# Fitting an antibody to a Prevotella nucleotidyltransferase domain

This site on a nucleotidyltransferase domain-containing protein from Prevotella mixes charged side chains with aromatic and aliphatic ones. A binder has to cover the greasy surfaces without stripping water from nearby charges and leaving them unpaired. All structures and outcomes here came from computation, not measurement.

Target sequence: MEARLYGSEARGDARPDSDIDLLILVDQPTVTGKDEDAIFAPLYQLELQSGVIINPLIIPKSQWGANVSPFYINVENEGVVL

Starting antibody Fv: VH: QVQLKQSDAELVKPGASVKISCKASGYDFIYYPIHWVKQKPEQGLDWIGYIILLIDEIKYNEKFKDKVTLTADKSSSTASMHLNSLTSEDSAVYFCKRGNPFRAYWGQGTTLTVSS VL: DILMTQSHKFMSTSVGDRVSITCKASQDIDKVLAWYQQKPGRSPKVLIYSASLRYTGVPDRFTGSGSGTDFTLTISNVQSEDLTDYFCQQYDDLPHTFGVGTKLELK

Modelled complex:
């Protein structure tokens, strides 16, 4: 499992209350509701404690880059591996 | 700030086709699935399917695969559901929703009335 | 397909009471279940996800419990605005499926 920061936080131009955009690449070929809940529950606790909204995007690693898009290119160029 | 704005109510005749749209704002549209749900009062809610543009994936509930076609347009951030060969059984409220179970965002619903 | 059964289509209660709405899955779905509230003419509003985790902004009088196949939404100190419809939904497997709903009415 790999996590990357993207969006304004990764570029360094975020406003103080900007959402945190988080890409999560999982090793499974599919993402189940159980997988999502296991990732989201701790993030939800962080949101409650910090007051900052975290927007997770969960994608199977095998599917990342299967369609080359402007988003894919931007994250590969500007994203920050955590 | 995440919003899903659905098209207006429709009144159509049996045998016709209709398109119901769902315009997304406040997030990066192509990276999250848009799900569609049908609601009839006595039958509850039925999951129709989802579309996600990131990976060009569409999944249908088998019971809707011959009735429904899901599309999405990146440039307008709009998902659409096309229903064909309408009958009175298609009269319902249809919702789009973003498929984040941790953050459920629902459109306001579109009422479809199929009347002879 | 996973059948979600809410055994009571209607339940009567009084303001201030405690009421429990049940939902049963036809197979083990672990905790991958949500509860929704829906008022007439409105879209569903998520109350609970992961069987027991309260969605942001939901009053703490709403609690979810259960795992596997048997799930419960409990409303303590029922308010007049709580007298509406409640649905369970499994999101573990496709197709996602919903209970037919339970309407909470004034006794």

HC and LC mark residues of the antibody's heavy and light chains, and numbered residues with neither prefix belong to the target. Numbering is sequential along each chain. Each variant was built on the running best, initially the starting Fv.

## The light chain along the Gly33–Asp37 helix

LC V32Y/T56I enlarged a CDR-L1 valine that rested against Gly33 and Lys34, and replaced a CDR-L2 threonine that grazed Tyr44. Applied to the running best, the pair was predicted to disfavor binding and was dropped. The variant could not be placed reliably, so crowding of the helix by tyrosine remained a guess.

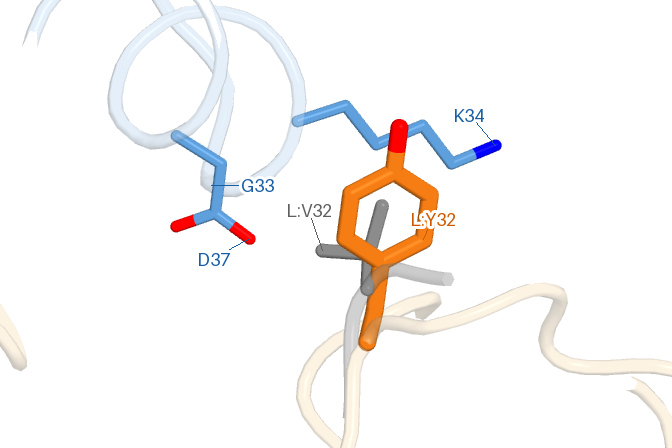
LC V32Y beside Gly33, Lys34 and Asp37, with the old side chain gray, the new one orange and target residues blue. Only one of the repeated predictions is pictured each time, with dashes for its possible hydrogen bonds; the discussion ignores those that don't recur across predictions.

LC S50L/Y91F removed two hydroxyls, in CDR-L2 and CDR-L3, that both hydrogen-bonded to Asp37. The computed call was far worse, and neither change was kept. No dependable structure emerged. The carboxylate may have been stranded among nonpolar groups, or leucine may have been too bulky.

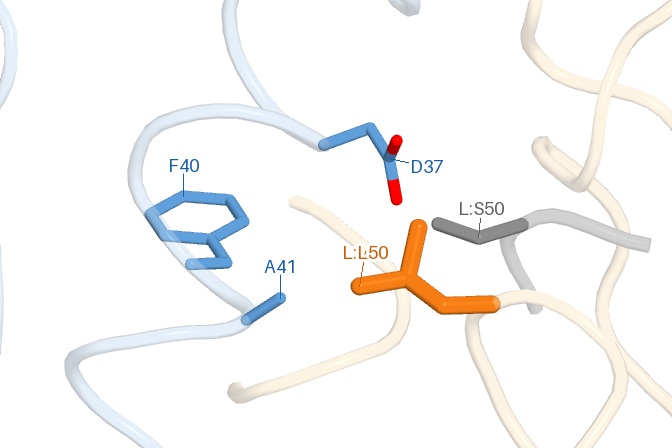
LC S50L with Asp37, Phe40 and Ala41.

## The heavy chain at Glu47 and the strand around Ile59

HC I55V/R103T shortened a CDR-H2 isoleucine lying against Gln63 and removed the CDR-H3 arginine that paired with Glu47. The predicted consequence for complex formation was a loss, so the running best stood. Losing the salt bridge was a plausible cause, but the modelled arrangement was too uncertain to confirm it.

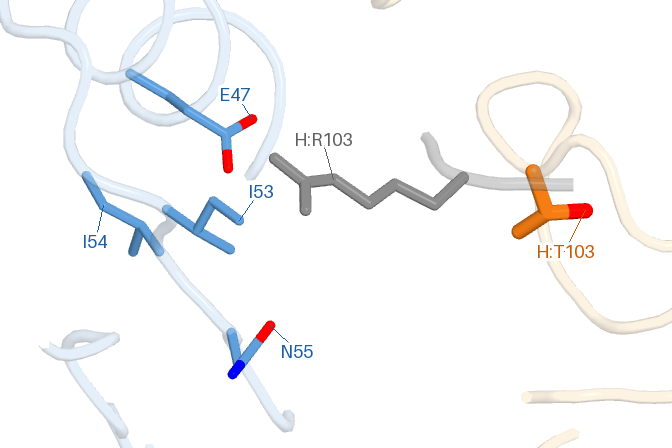
HC R103T with Glu47, Ile53, Ile54 and Asn55.

HC L54I moved the branch point of a CDR-H2 side chain that touched Ile59. By the model's reckoning, this variant bound about as well as the running best, and it was not adopted. Isoleucine met Leu57 and Phe71 instead, and HC Tyr32 gained a hydrogen bond to Asn55, while contacts with Gln63 and Tyr44 lapsed. The exchanges apparently cancelled.

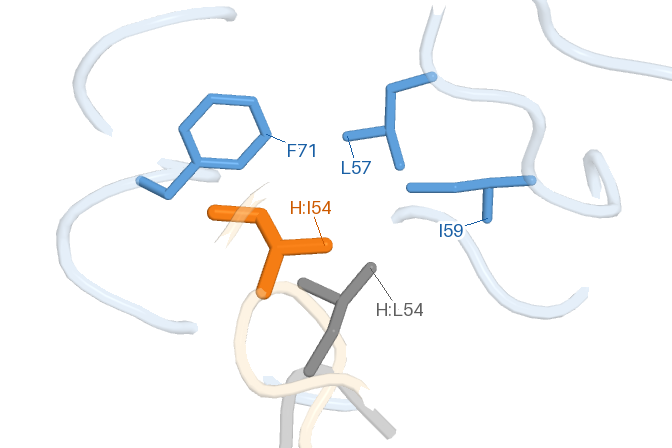
HC L54I with Leu57, Ile59 and Phe71.

HC L54S/P101I with LC S50A replaced the same leucine, a CDR-H3 proline that brushed Glu36, and the serine bonded to Asp37. Together they were predicted to be binding-neutral and were left behind. HC Ser54 touched Phe71 and made a backbone hydrogen bond with Ser69, while HC Ile101 found no lasting partner. LC Ala50 still lay against Asp37, suggesting that small size mattered more there than the hydroxyl.

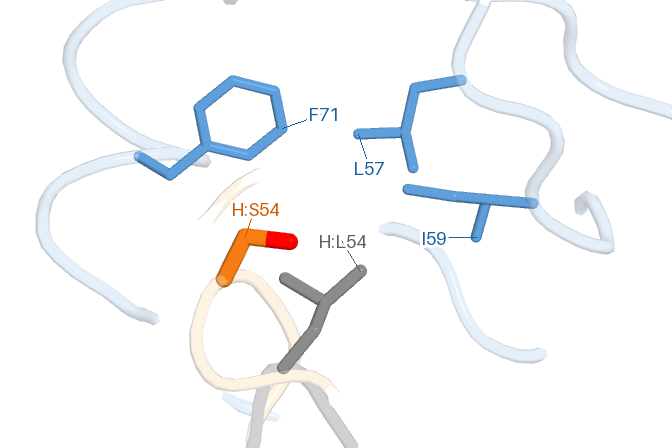
HC L54S with Leu57, Ile59 and Phe71.

## Gln63 and the helix from Gly33 to Tyr44

HC I55Y with LC Y91R put a ring in place of the isoleucine beside Gln63, and a cation in place of the tyrosine on Gly33 and Asp37. The model's call was better, and this became the running best. HC Tyr55 covered Pro60 as well as Gln63, and LC Arg91 formed salt bridges with Glu36 and Asp37. Either ring-on-proline packing or charge pairing could have supplied the gain.

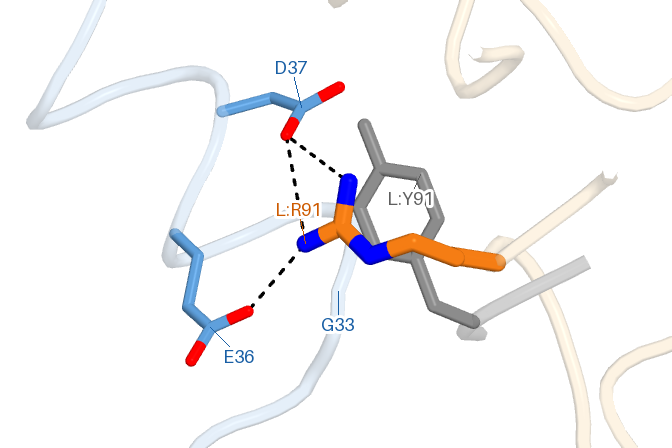
LC Y91R with Gly33, Glu36 and Asp37.

LC Y55M exchanged a CDR-L2 tyrosine that only skimmed Tyr44. The expected effect on complex formation was a gain, and the change was carried forward. Methionine touched Tyr44 just as lightly, but neighboring LC Thr56 acquired a backbone hydrogen bond to it. The benefit was probably indirect, with a flexible side chain letting the loop settle.

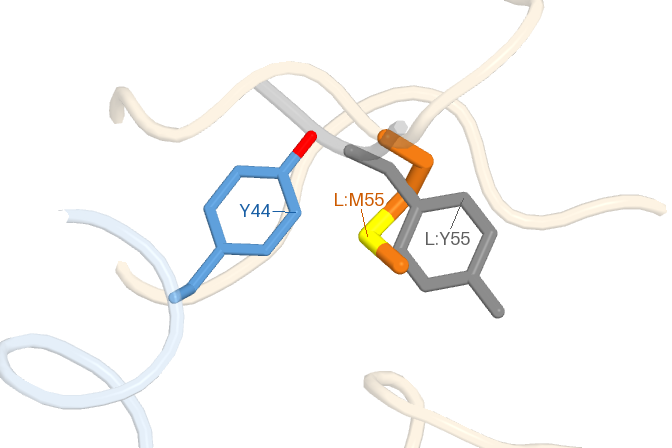
LC Y55M beside Tyr44.

HC D28S/Y55L with LC V32G trimmed three side chains: the aspartate on Phe71, the tyrosine on Pro60 and Gln63, and the valine on Lys34 and Asp37. The model rated this variant a weaker binder, and it was discarded. The antibody shifted on the target, HC Leu55 touched Ile59 instead, and neither HC Ser28 nor LC Gly32 held a contact. Thinner packing at several places likely contributed.

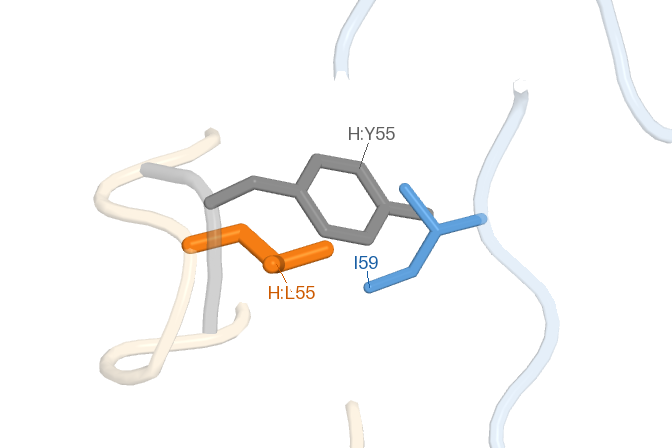
HC Y55L beside Ile59, with the earlier binder superimposed on the new pose.

## CDR-H3 and the framework beside Phe40

HC R103K with LC Y49V/R91Y changed the arginine that engaged Glu47, Ile54 and Asn55, shrank a framework tyrosine on Phe40, and reversed the arginine paired with Glu36 and Asp37. Applied to the running best, the set favored predicted binding and was kept whole. HC Lys103 retained the Glu47 salt bridge and the bond to the Ile54 backbone, and also leaned on Phe40. LC Val49 stood clear of the target, LC Tyr91 again bonded to Asp37, and HC Asn100 bonded to Glu36. Neutral donors thus appeared sufficient for those two acids.

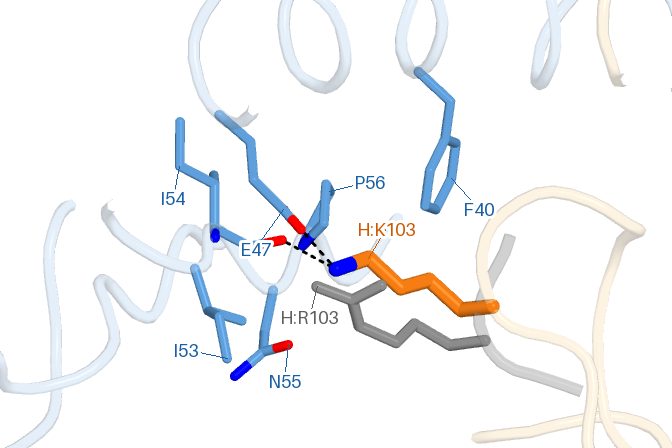
HC R103K with Phe40, Glu47 and the stretch from Ile53 to Pro56.

LC V49Y restored the framework tyrosine alone, where valine had made no persistent contact. The predicted call was worse, so valine stayed. The ring reached Tyr44, but HC Phe102 lost Asp37 and Ala41, and HC Lys103 lost Phe40. Bulk here seemed to keep CDR-H3 from seating, which implied that valine had contributed to the preceding gain.

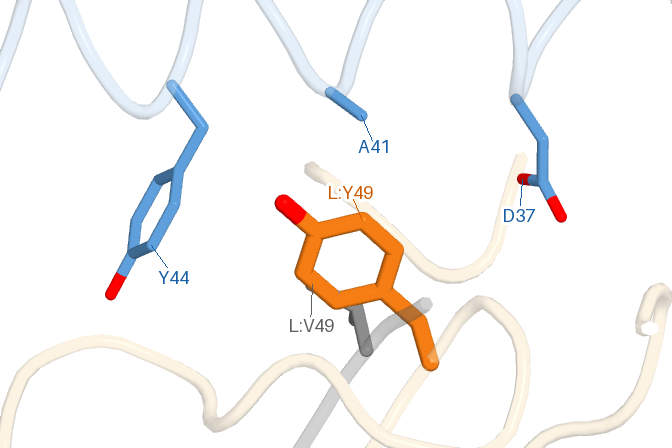
LC V49Y with Asp37, Ala41 and Tyr44.

HC F102R/K103R replaced the phenylalanine nestled among Asp37, Phe40, Ala41 and Tyr44, along with the lysine paired with Glu47. The modelled consequence was a loss of binding, and both changes were rejected. HC Arg102 took over the salt bridge but kept only Phe40 from the ring's contacts, while HC Arg103 bonded only to Asn55. Relocating a charge pair probably could not repay the lost hydrophobic packing.

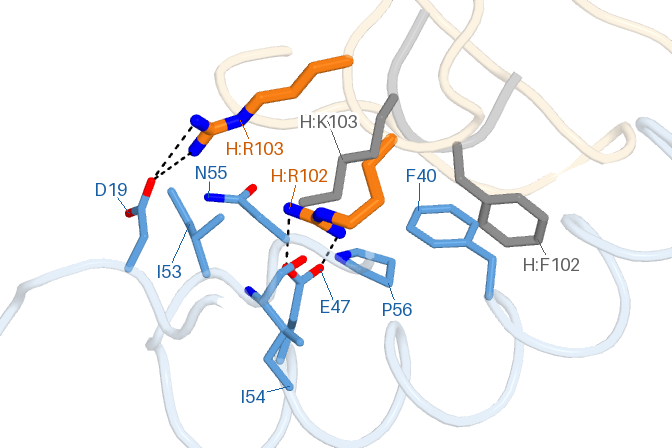
HC F102R/K103R with target residues including Phe40, Glu47 and Asn55.

## The flanks at Phe71 and Gly33

HC Y31M with LC D92G replaced a CDR-H1 tyrosine that touched Leu57, Ile59 and Phe71 and bonded to Ser69, plus a CDR-L3 aspartate paired with Lys34. By the model's reckoning, this variant was a stronger binder, and it became the running best. HC Met31 kept only Phe71, but HC Leu54 picked up Leu57 and HC Tyr55 picked up Ile59. LC Gly92 bonded to Gly33, backbone to backbone, while LC Asp93 inherited the Lys34 salt bridge. Either slimmer residue may have allowed a closer fit.

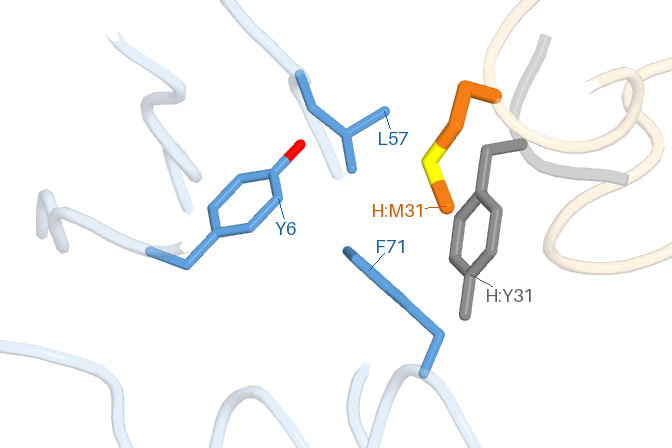
HC Y31M with Tyr6, Leu57 and Phe71, the earlier binder superimposed on the new pose.

HC Y55W with LC L53Q/G92N altered the tyrosine on Ile59, Pro60 and Gln63, the CDR-L2 leucine on Ala41, Tyr44 and Gln45, and the glycine bonded to Gly33. The combination was computed to disfavor binding and was set aside. Tryptophan kept the same partners, and glutamine bonded to Gln45 but left Ala41. The Gly33 bond, the Lys34 salt bridge and the backbone bond between LC Arg54 and Tyr44 all vanished, casting suspicion on the light-chain changes.

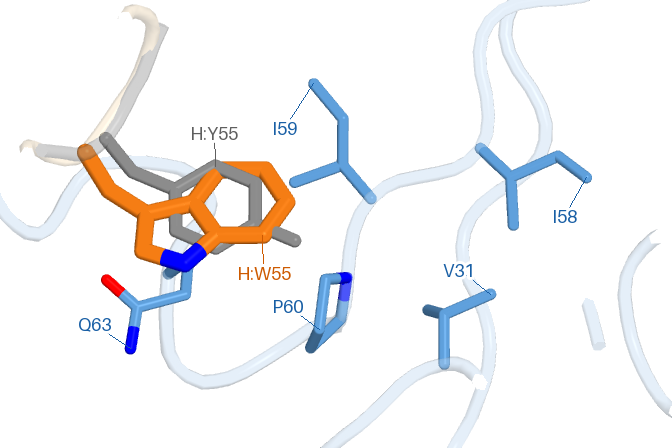
HC Y55W with target residues including Ile59, Pro60 and Gln63.

LC L94T/H96Y changed two CDR-L3 residues that had no regular contact with the target. The computed call was no real difference, and the running best stood. LC Thr94 remained unengaged and LC Tyr96 scarcely reached Gly33. A new backbone bond between LC Gly92 and Lys34 may have offset the one lost between HC Asn100 and Glu36.

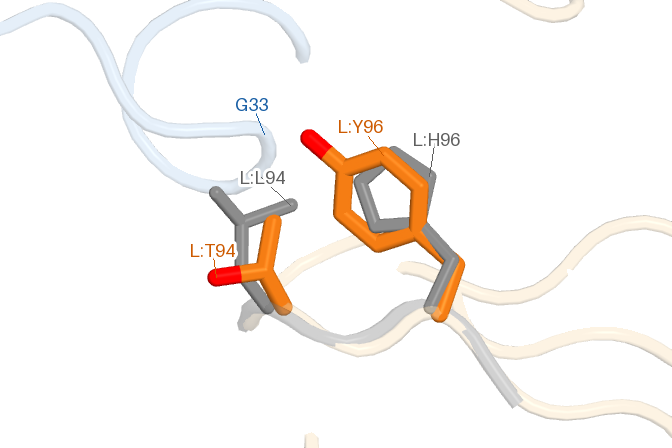
LC L94T/H96Y with Gly33.

## The aromatic patch at Phe40 and Tyr44

HC Y32F/F102L with LC K31V changed a tyrosine marginally touching Asn55, the phenylalanine spanning Asp37 to Tyr44, and a lysine at the edge of Asp37. The predicted result for complex formation was a loss, and none was kept. The replacements at HC 32 and LC 31 made little or no contact. HC Leu102 held Phe40 and Tyr44 but not Asp37 or Ala41, and HC Lys103 lost both Phe40 and Glu47. The missing ring was the likeliest cause, although its removal was never tested alone.

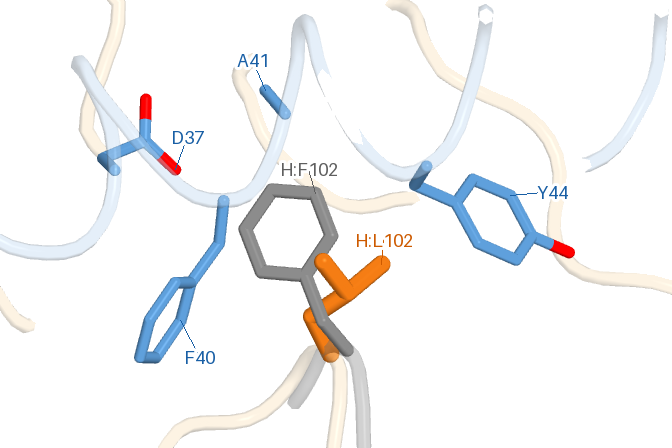
HC F102L with Asp37, Phe40, Ala41 and Tyr44.

## The whole interface

The best design overall carried HC Y31M/I55Y/R103K and LC Y49V/Y55M/D92G. It was predicted to bind far better than the starting Fv, and its interface was modelled with confidence.

Final sequence: VH: QVQLKQSDAELVKPGASVKISCKASGYDFIMYPIHWVKQKPEQGLDWIGYIILLYDEIKYNEKFKDKVTLTADKSSSTASMHLNSLTSEDSAVYFCKRGNPFKAYWGQGTTLTVSS VL: DILMTQSHKFMSTSVGDRVSITCKASQDIDKVLAWYQQKPGRSPKVLIVSASLRMTGVPDRFTGSGSGTDFTLTISNVQSEDLTDYFCQQYGDLPHTFGVGTKLELK

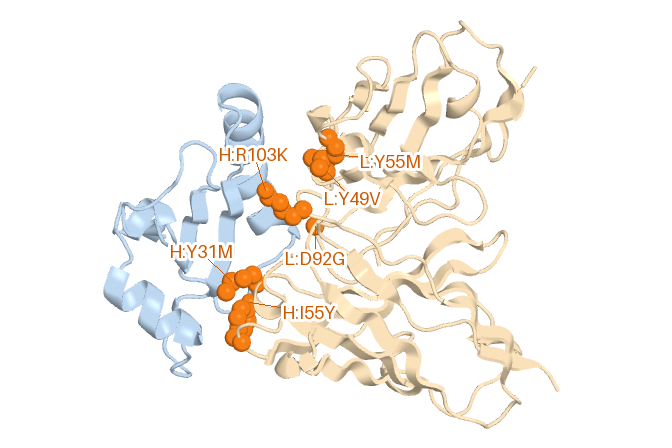
The final complex, with the target pale blue, the binder pale orange and side chains that differ from the start as orange spheres.

At the center, the predictions favored an aromatic ring at HC 102 against Phe40 and Tyr44, beside a cation at HC 103 that could reach Glu47 and the Ile54 backbone. On the hydrophobic flank, they favored HC Met31 and HC Leu54 around Phe71, with HC Tyr55 across Ile59, Pro60 and Gln63, though HC 54 tolerated substitution.

Along the helix, the preferred design offered hydrogen-bond donors to the acids: HC Asn100 for Glu36, and LC Ser50 and LC Tyr91 for Asp37. LC Val32 and LC Leu53 supplied aliphatic packing, LC Gly92 met the Gly33 backbone, and LC Asp93 paired with Lys34. The only gains traced to single residues came from valine at LC 49 and methionine at LC 55, each in place of tyrosine and each apparently helping other residues reach the target.

The predictions argued against bulk at LC 49. Less directly, because those changes came in groups, they also argued against removing the HC 102 ring or the HC 103 charge, shrinking HC 55, greatly resizing LC 32, and depriving Asp37 of both hydroxyl partners.